Target, acylphosphatase from Oleidesulfovibrio: MKSLHLIVTGNVEQGYFLAWVYDHAVVLGLNGWVRRIETGRAELLAQGNDGGLEKLKVLLKQGGPATGILDVKAAWIDYDTVYDGFEMR

Starting binder: GEIDLKELYEKARKMNPKVPEEKIQKALEIAKQLHKELEKTGIKFRISLIAWEDDDIDVYVHFSNGELYSVKILIKIAKKKGFVFSPKLQNMVQ

This is the structural model for those sequences.
């Protein structure tokens, strides 16, 4: 399944970041997950319609929930795993 | 065990045709070394390359429990759990 893999660098330690991603992923009809992987870095993987995936990527590149996002790395990946629902890990 | 470097190369290039050849070749060397060290553990795993839109590339490992990590993050997590990858691998991913 076509998946969007993102690494977000910056102020992702705020209590809202994971919840912000979760709320927007749900509104956009996306499945997958988001997690913090180390100080200042979060990782997410999203699956769903192309329009929703592109919008999530754009929202994060525009700063997401707050200023302080320094970088967003993105890759389009074909995963065998199909996620059901979106979760904070 | 065996690793298919040609398949890894082809998949990475399909993800992003613009990734510099030098970066892909370095990623393949990292993947080869990582495979060598992980197969000694007896843990089931699969290695992939992630070719980012900004023309960077990273080595990822997938485990049978559904977890995936970049090699950089895996080295840190493993160290906290008492497993230290070789200095060679650590220097390659610096």
């Amino acid at each position: 399944m076509k998946s969007l893999h993102l690494i977000v660098t910056g102020n992702v330690e705020q209590g809202y970041f994971l919840a912000w991603v979760y709320d927007h992923a749900v509104v956009l009809g996306l499945n997958g997950w988001v997690r913090r992987i180390e100080t200042g870095r979060a990782e997410l993987l999203a699956q769903g319609n192309d329009g929703g995936l592109e919008k999530l990527k754009v929202l994060l590149k525009q700063g997401g929930p707050a200023t302080g996002i320094l970088d967003v790395k993105a890759a389009w990946i074909d995963y065998d795993t199909v996620y059901d629902g979106f979760e904070m890990r | 065990g065996e690793i298919d470097l040609k398949e890894l190369y082809e998949k990475a290039r399909k993800m992003n045709p613009k990734v510099p050849e030098e970066k892909i070749q370095k990623a393949l060397e990292i993947a080869k070394q990582l495979h060598k060290e992980l197969e000694k553990t007896g843990i089931k795993f699969r290695i992939s390359l992630i070719a980012w839109e900004d023309d960077d590339i990273d080595v990822y490992v997938h485990f049978s429990n559904g977890e995936l990590y970049s090699v950089k993050i895996l080295i840190k997590i493993a160290k906290k759990k008492g497993f230290v990858f070789s200095p060679k691998l650590q220097n390659m991913v610096q």

Nothing here was measured: the structures are computer models, and the effects on binding are predictions made by scoring the modelled interfaces.

## Candidate 1: A51L and E53Y

This candidate carried two mutations in the binder, A51L on strand 1 and E53Y in the loop after it. Predicted affinity fell sharply, and the working design stayed as it was. Binder Ala51 had only grazed target Ala75. Binder Glu53 did far more: it formed a salt bridge with target Lys57, a hydrogen bond to Trp76, and a backbone-to-backbone hydrogen bond with Ala74, which it also touched. Neither new side chain was placed with confidence. Tyrosine has no negative charge to offer Lys57, which may be part of the problem.

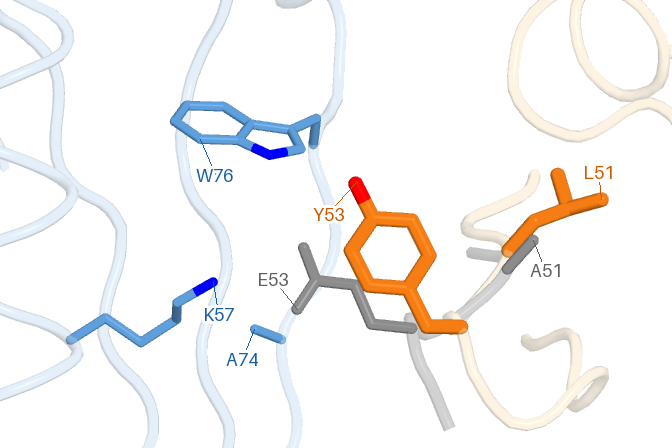
Close-up of E53Y and A51L, with the old side chains in gray, the new ones in orange and target residues Lys57, Ala74 and Trp76 in blue. Only one of the repeated predictions is pictured each time, with dashes for its possible hydrogen bonds; the discussion ignores those that don't recur across predictions.

## Candidate 2: A51K and K76S

Here A51K on strand 1 was combined with K76S on helix 3 of the binder. The modelled interface deteriorated badly, so neither mutation was kept. Binder Lys76 had paired its positive charge with target Glu38, while Ala51 again made only slight contact with Ala75. The model gave no reliable position for either replacement. Serine is uncharged and cannot replace the salt bridge to Glu38, a likely contributor, though the share of A51K remains unknown.

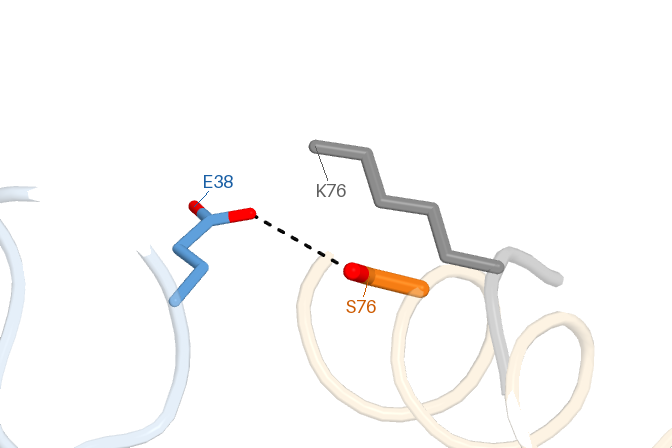
Close-up of K76S, with target residue Glu38.

## Candidate 3: I50L and W52F

Two neighbours on the binder's strand 1 changed, I50L and W52F, and predicted affinity fell. The working design was retained. Leu50 settled more fully than Ile50 had against target His5, Ala75 and Ile77. Phe52 still lay against Ile7, Lys73, Ala74 and Ala75, but lost the contact that Trp52 had made with His5. The smaller aromatic ring probably covers less of the target, and the extra contact from Leu50 did not make up the difference.

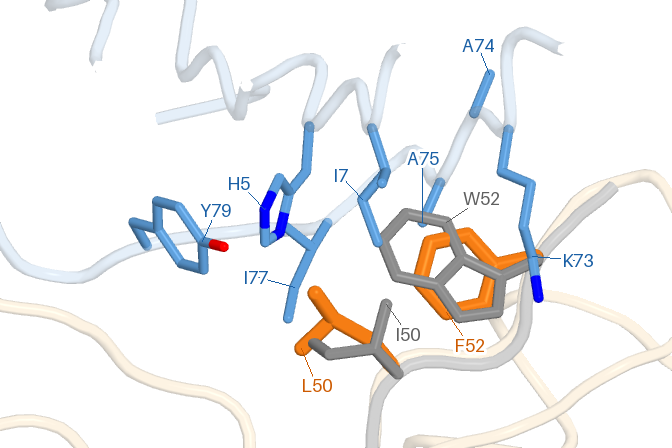
Close-up of W52F and I50L, with target residues His5, Ile7, Lys73, Ala74, Ala75, Ile77 and Tyr79.

## Candidate 4: L68S and I73Y

With L68S on strand 3 and I73Y on helix 3 of the binder, the modelled interface deteriorated by a wide margin. The working design did not change. Residue 68 kept its backbone hydrogen bond to target Arg35. Tyr73 stayed against Ile37, as Ile73 had been, and its side chain added a hydrogen bond to that residue's backbone. Elsewhere, binder Asp54 gained a salt bridge with target Lys73. On paper these contacts look as good as before or better, so they do not explain the large drop.

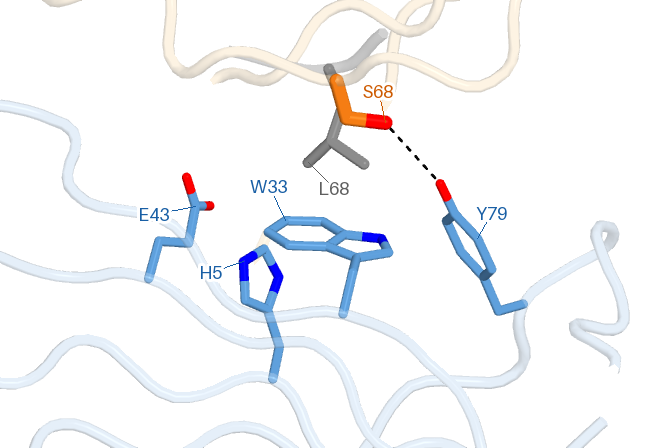
Close-up of L68S, with target residues His5, Trp33, Glu43 and Tyr79.

## Candidate 5: W52Y and N91K

W52Y on strand 1 was joined by N91K on helix 4 of the binder, and predicted affinity was essentially unchanged. Without a gain, the pair was not carried forward. Tyr52 kept every target neighbour of Trp52, namely His5, Ile7, Lys73, Ala74 and Ala75, and added a hydrogen bond to His5. Binder Ile50 also moved against His5, while Tyr60 lost its hydrogen bond to Glu43. Residue 91 had no lasting contact in either version. Tyrosine's polar, aromatic side chain seems able to stand in for tryptophan here.

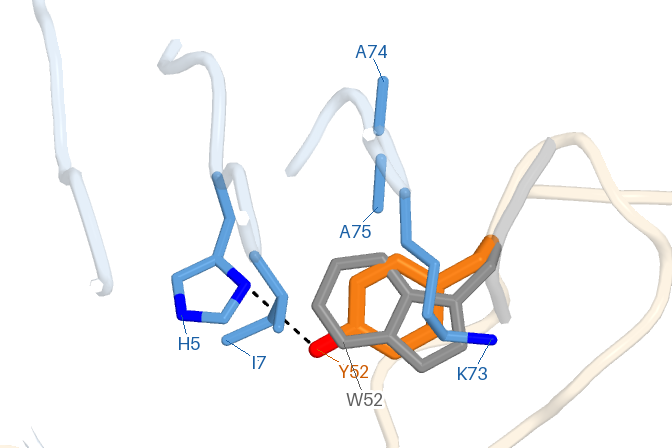
Close-up of W52Y, with target residues His5, Ile7, Lys73, Ala74 and Ala75.

## Candidate 6: E53A and D58E

This candidate paired E53A in the loop with D58E on strand 2 of the binder. Predicted affinity dropped steeply, and the working design stood. Ala53 held none of Glu53's contacts with target Lys57, Ala74 or Trp76. Asp58 had only brushed Lys73, and Glu58 did not reach it. Asp54 gained a salt bridge with Lys73, but Tyr60 lost its hydrogen bond to Glu43 and Ile73 its contact with Ile37. Alanine's lack of charge and polar groups plausibly accounts for some of the loss.

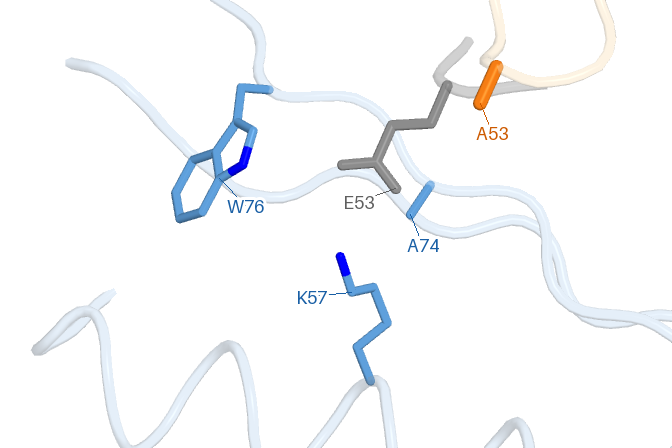
Close-up of E53A, with target residues Lys57, Ala74 and Trp76.

## Candidate 7: M15Q and I50V

M15Q on helix 1 and I50V on strand 1 of the binder came together, and the modelled interface improved. Both mutations entered the working design. Gln15 lay against target Ile77, just as Met15 had. Ile50 had lightly touched His5, Ala75 and Ile77; the shorter Val50 made a firmer contact with Ile77 alone. A slimmer side chain may fit better at position 50, but the two mutations were not separated.

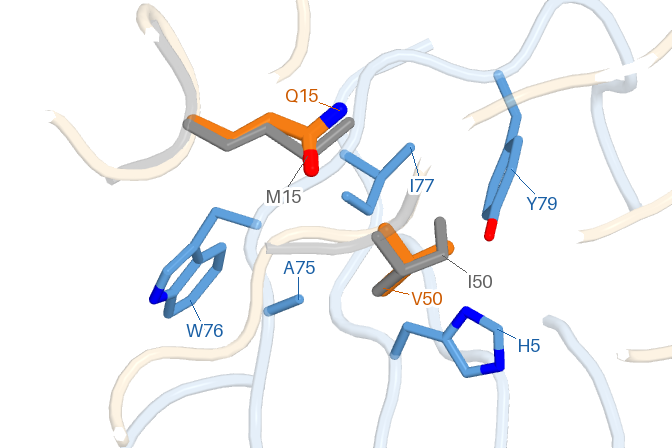
Close-up of I50V and M15Q, with target residues His5, Ala75, Trp76, Ile77 and Tyr79.

## Candidate 8: E53Q and Y69N

E53Q in the loop and Y69N on strand 3 of the binder sent predicted affinity down heavily. The working design was kept. Gln53 retained the backbone bond and the contact with target Ala74, but it held Lys57 by a hydrogen bond instead of a salt bridge and lost Trp76. Asn69 no longer reached Arg35, against which Tyr69 had rested. The binder also shifted on the target, so the damage cannot be pinned on one residue. Glutamine's missing charge is one plausible factor.

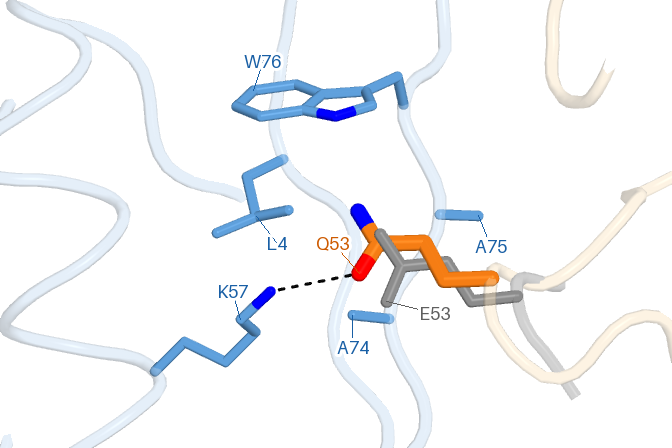
Close-up of E53Q, with target residues Leu4, Lys57, Ala74, Ala75 and Trp76.

## Candidate 9: V50I and W52F

On strand 1 of the binder, V50I restored the original residue while W52F shortened the neighbouring aromatic. Predicted affinity fell, and neither was adopted. Ile50 touched target His5 as well as Ile77, and Phe52 kept all of Trp52's neighbours. Gly66 gained a backbone hydrogen bond to Tyr79, but Gln15 lost its contact with Ile77 and Tyr60 its hydrogen bond to Glu43. Phenylalanine's smaller surface may again have mattered, although V50I could equally be responsible.

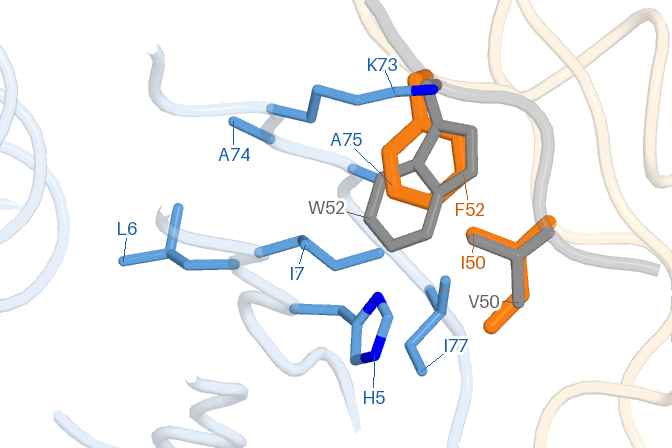
Close-up of W52F and V50I, with target residues His5, Leu6, Ile7, Lys73, Ala74, Ala75 and Ile77.

## Candidate 10: A51M and Y69Q

A51M on strand 1 and Y69Q on strand 3 of the binder weakened the predicted interface, and the working design remained in place. Met51 grazed target Ala75 no more firmly than Ala51 had. Gln69 made only slight contact with Arg35 and Glu43, where Tyr69 had rested squarely on Arg35. Gln15 exchanged its contact with Ile77 for a side-chain hydrogen bond to the backbone of Trp76. Losing the aromatic ring beside Arg35 is a reasonable suspect.

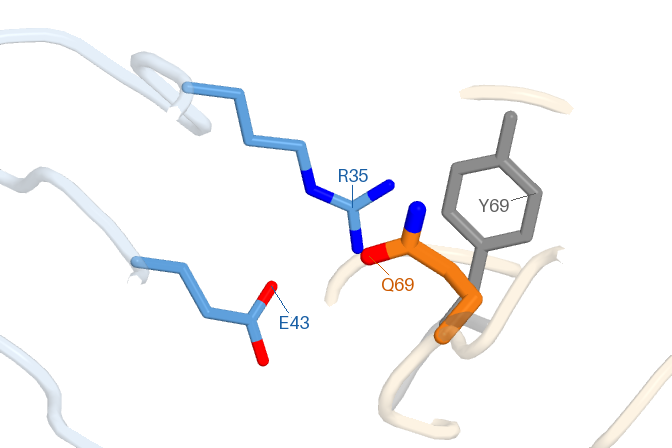
Close-up of Y69Q, with target residues Arg35 and Glu43.

## Candidate 11: Q15E and V50I

Q15E on helix 1 was combined with V50I on strand 1 of the binder, and the modelled interface deteriorated. The working design kept Gln15 and Val50. Glu15 came only loosely near target Trp76, Ile77 and Asp78, whereas Gln15 had sat against Ile77. Ile50 still touched Ile77, and Gly66 gained a backbone hydrogen bond to Tyr79. A negative charge close to Asp78 is probably unwelcome, though V50I may have contributed.

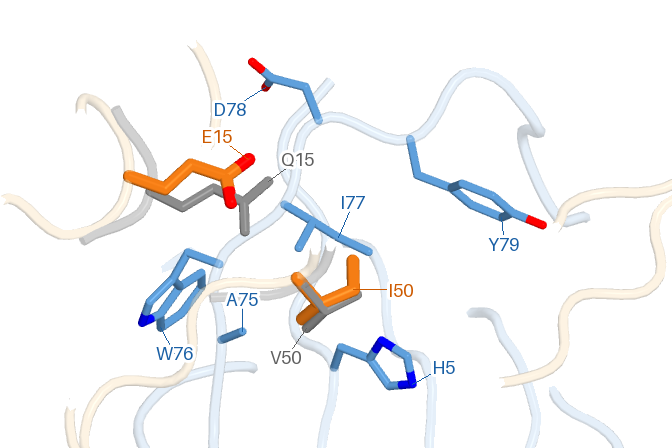
Close-up of V50I and Q15E, with target residues His5, Ala75, Trp76, Ile77, Asp78 and Tyr79.

## Candidate 12: E53Q and D54K

Two adjacent loop residues of the binder changed, E53Q and D54K, and predicted affinity declined. Neither mutation was retained. Gln53 kept its backbone bond and contact with target Ala74 but lost both Lys57 and Trp76. Lys54 formed a new salt bridge with Asp71, where Asp54 had only skimmed Lys73. Meanwhile, binder Asp56 lost its salt bridge with Lys73. The new charge pair apparently did not repay the two that disappeared.

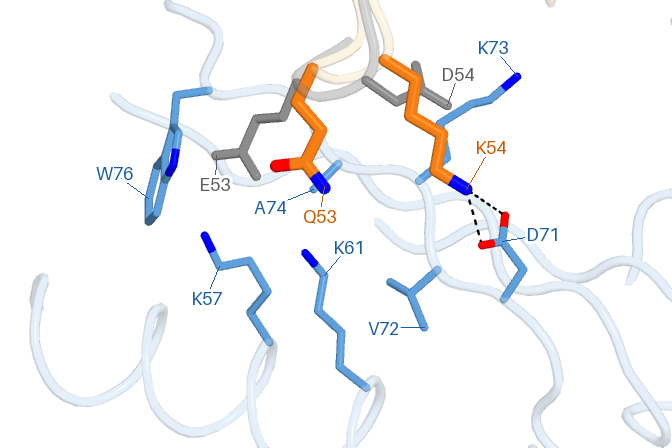
Close-up of E53Q and D54K, with target residues Lys57, Lys61, Asp71, Val72, Lys73, Ala74 and Trp76.

## Candidate 13: L68V and I73E

L68V on strand 3 and I73E on helix 3 of the binder raised predicted affinity, and both joined the working design. Val68 kept the backbone hydrogen bond to target Arg35 while its side chain moved from Tyr79 to Trp33. Glu73 still touched Ile37 and gained a salt bridge with Arg35, despite sitting near the like-charged Glu43. Gly66 added a backbone hydrogen bond to Arg89. The new charge pair with Arg35 is a likely benefit, but L68V may share the credit.

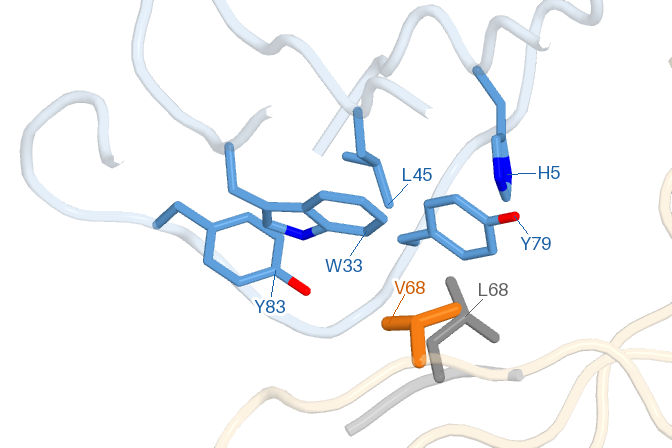
Close-up of L68V, with target residues His5, Trp33, Leu45, Tyr79 and Tyr83.

## Candidate 14: E53D and V68K

E53D in the loop and V68K on strand 3 of the binder caused a large fall in predicted affinity. The working design was untouched. Asp53 exchanged target Lys57 for a salt bridge with Lys61, stayed on Ala74 and lost Trp76. Lys68 left Trp33 but bonded to His5 and paired with Asp80. Asp56 lost its salt bridge with Lys73, and Asp54 now lay close to the like-charged Asp71. New polar contacts were plentiful, so a simple tally does not explain the result.

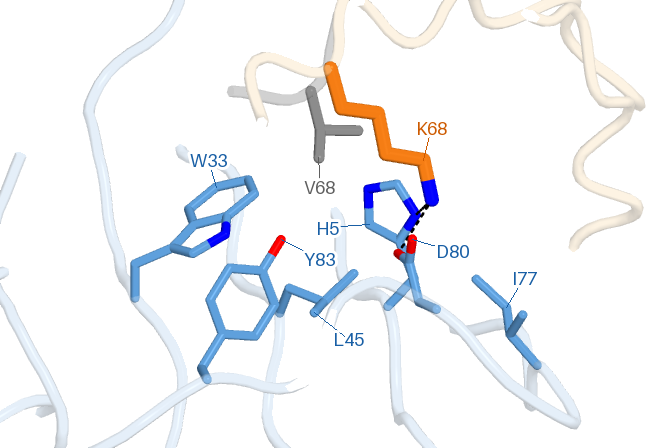
Close-up of V68K, with target residues His5, Trp33, Leu45, Ile77, Asp80 and Tyr83.

## Candidate 15: H62P and V84I

With H62P on strand 2 and V84I in a loop of the binder, the modelled interface improved, and the working design took up both. Pro62 rested against target Tyr79, as His62 had. Residue 84 had no lasting contact before or after. Val68 shifted from Trp33 to Leu45 and Tyr79, while Gly66 lost its backbone hydrogen bond to Arg89. Proline's compact, nonpolar ring may suit the aromatic Tyr79, though the contacts do not settle the matter.

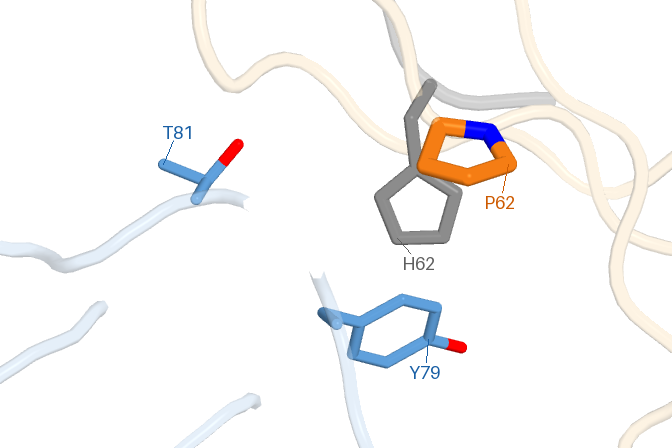
Close-up of H62P, with target residues Tyr79 and Thr81.

## Candidate 16: P62I and F63M

P62I and F63M, side by side on the binder's strand 2, lowered predicted affinity and were not carried forward. Ile62 still lay against target Tyr79, but Met63 lost the faint touch that Phe63 had made with Thr81. Val68 swung back to Trp33, giving up Leu45 and Tyr79. Since residue 62 kept its neighbour, its own contact does not explain the decline.

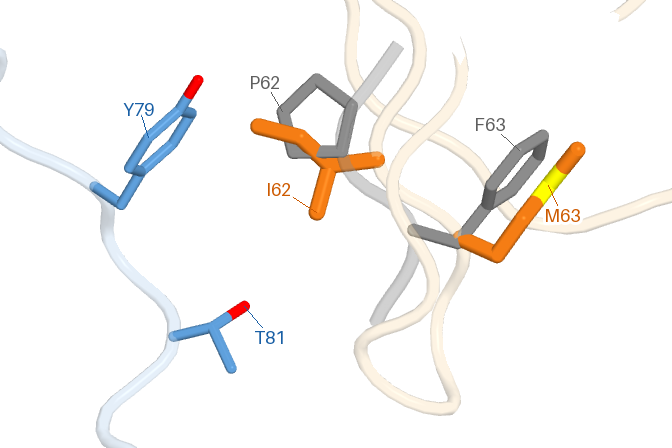
Close-up of P62I and F63M, with target residues Tyr79 and Thr81.

## Candidate 17: V50I and V68L

V50I on strand 1 and V68L on strand 3 of the binder returned two positions to their original residues. Predicted affinity fell, leaving the working design as it was. Ile50 rested on target Ile77. Leu68 touched His5 and Tyr79 but lost Leu45 and the backbone hydrogen bond to Arg35. Tyr60 let go of Glu43 entirely, even as Asp54 gained a salt bridge with Lys73. The bulkier leucine may fit less well, but the mutations were not tested apart.

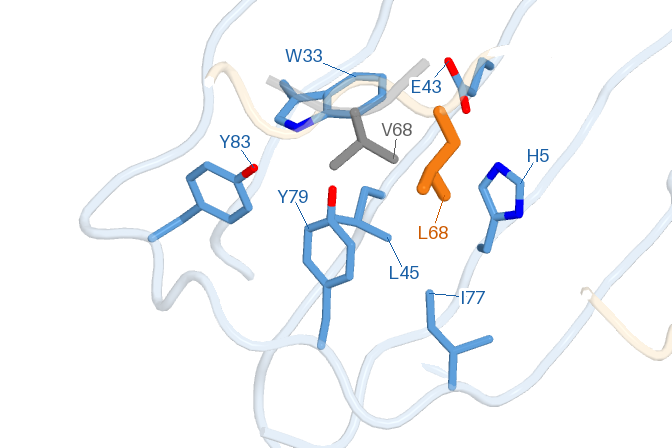
Close-up of V68L, with target residues His5, Trp33, Glu43, Leu45, Ile77, Tyr79 and Tyr83.

## What this target wants from a binder

The best design overall was the one reached with H62P and V84I, which also carried M15Q, I50V, L68V and I73E. Its predicted affinity was far above that of the starting binder.

Final binder: GEIDLKELYEKARKQNPKVPEEKIQKALEIAKQLHKELEKTGIKFRISLVAWEDDDIDVYVPFSNGEVYSVKELIKIAKKKGFIFSPKLQNMVQ

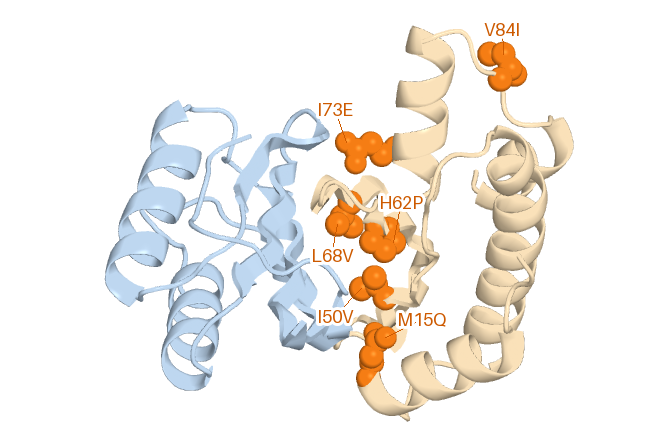
The whole final complex, with the target in pale blue, the binder in pale orange and the side chains that differ from the start as orange spheres.

The predictions favored a glutamate at binder position 53, facing target Lys57, Ala74 and Trp76. Tyrosine, alanine, glutamine and aspartate all did worse there, though always alongside another mutation. Position 52 called for a broad aromatic across His5, Ile7 and Lys73 to Ala75: tryptophan served well, tyrosine about equally, and both candidates with phenylalanine fell short.

Small hydrophobic residues looked best at positions 50 and 68, where valine featured in the gains. Serine and lysine at 68 came with large losses. Glutamate at 73 could pair with Arg35, tyrosine at 69 could cover the same arginine, and proline at 62 suited Tyr79. Uncharged glutamine at 15 appeared safer than glutamate near Asp78.

The predictions also advised against giving up charge pairs, such as Lys76 with Glu38 in the starting design or Asp56 with Lys73. New polar contacts did not reliably compensate for lost ones. Because every candidate combined two mutations, these preferences are best tested one position at a time.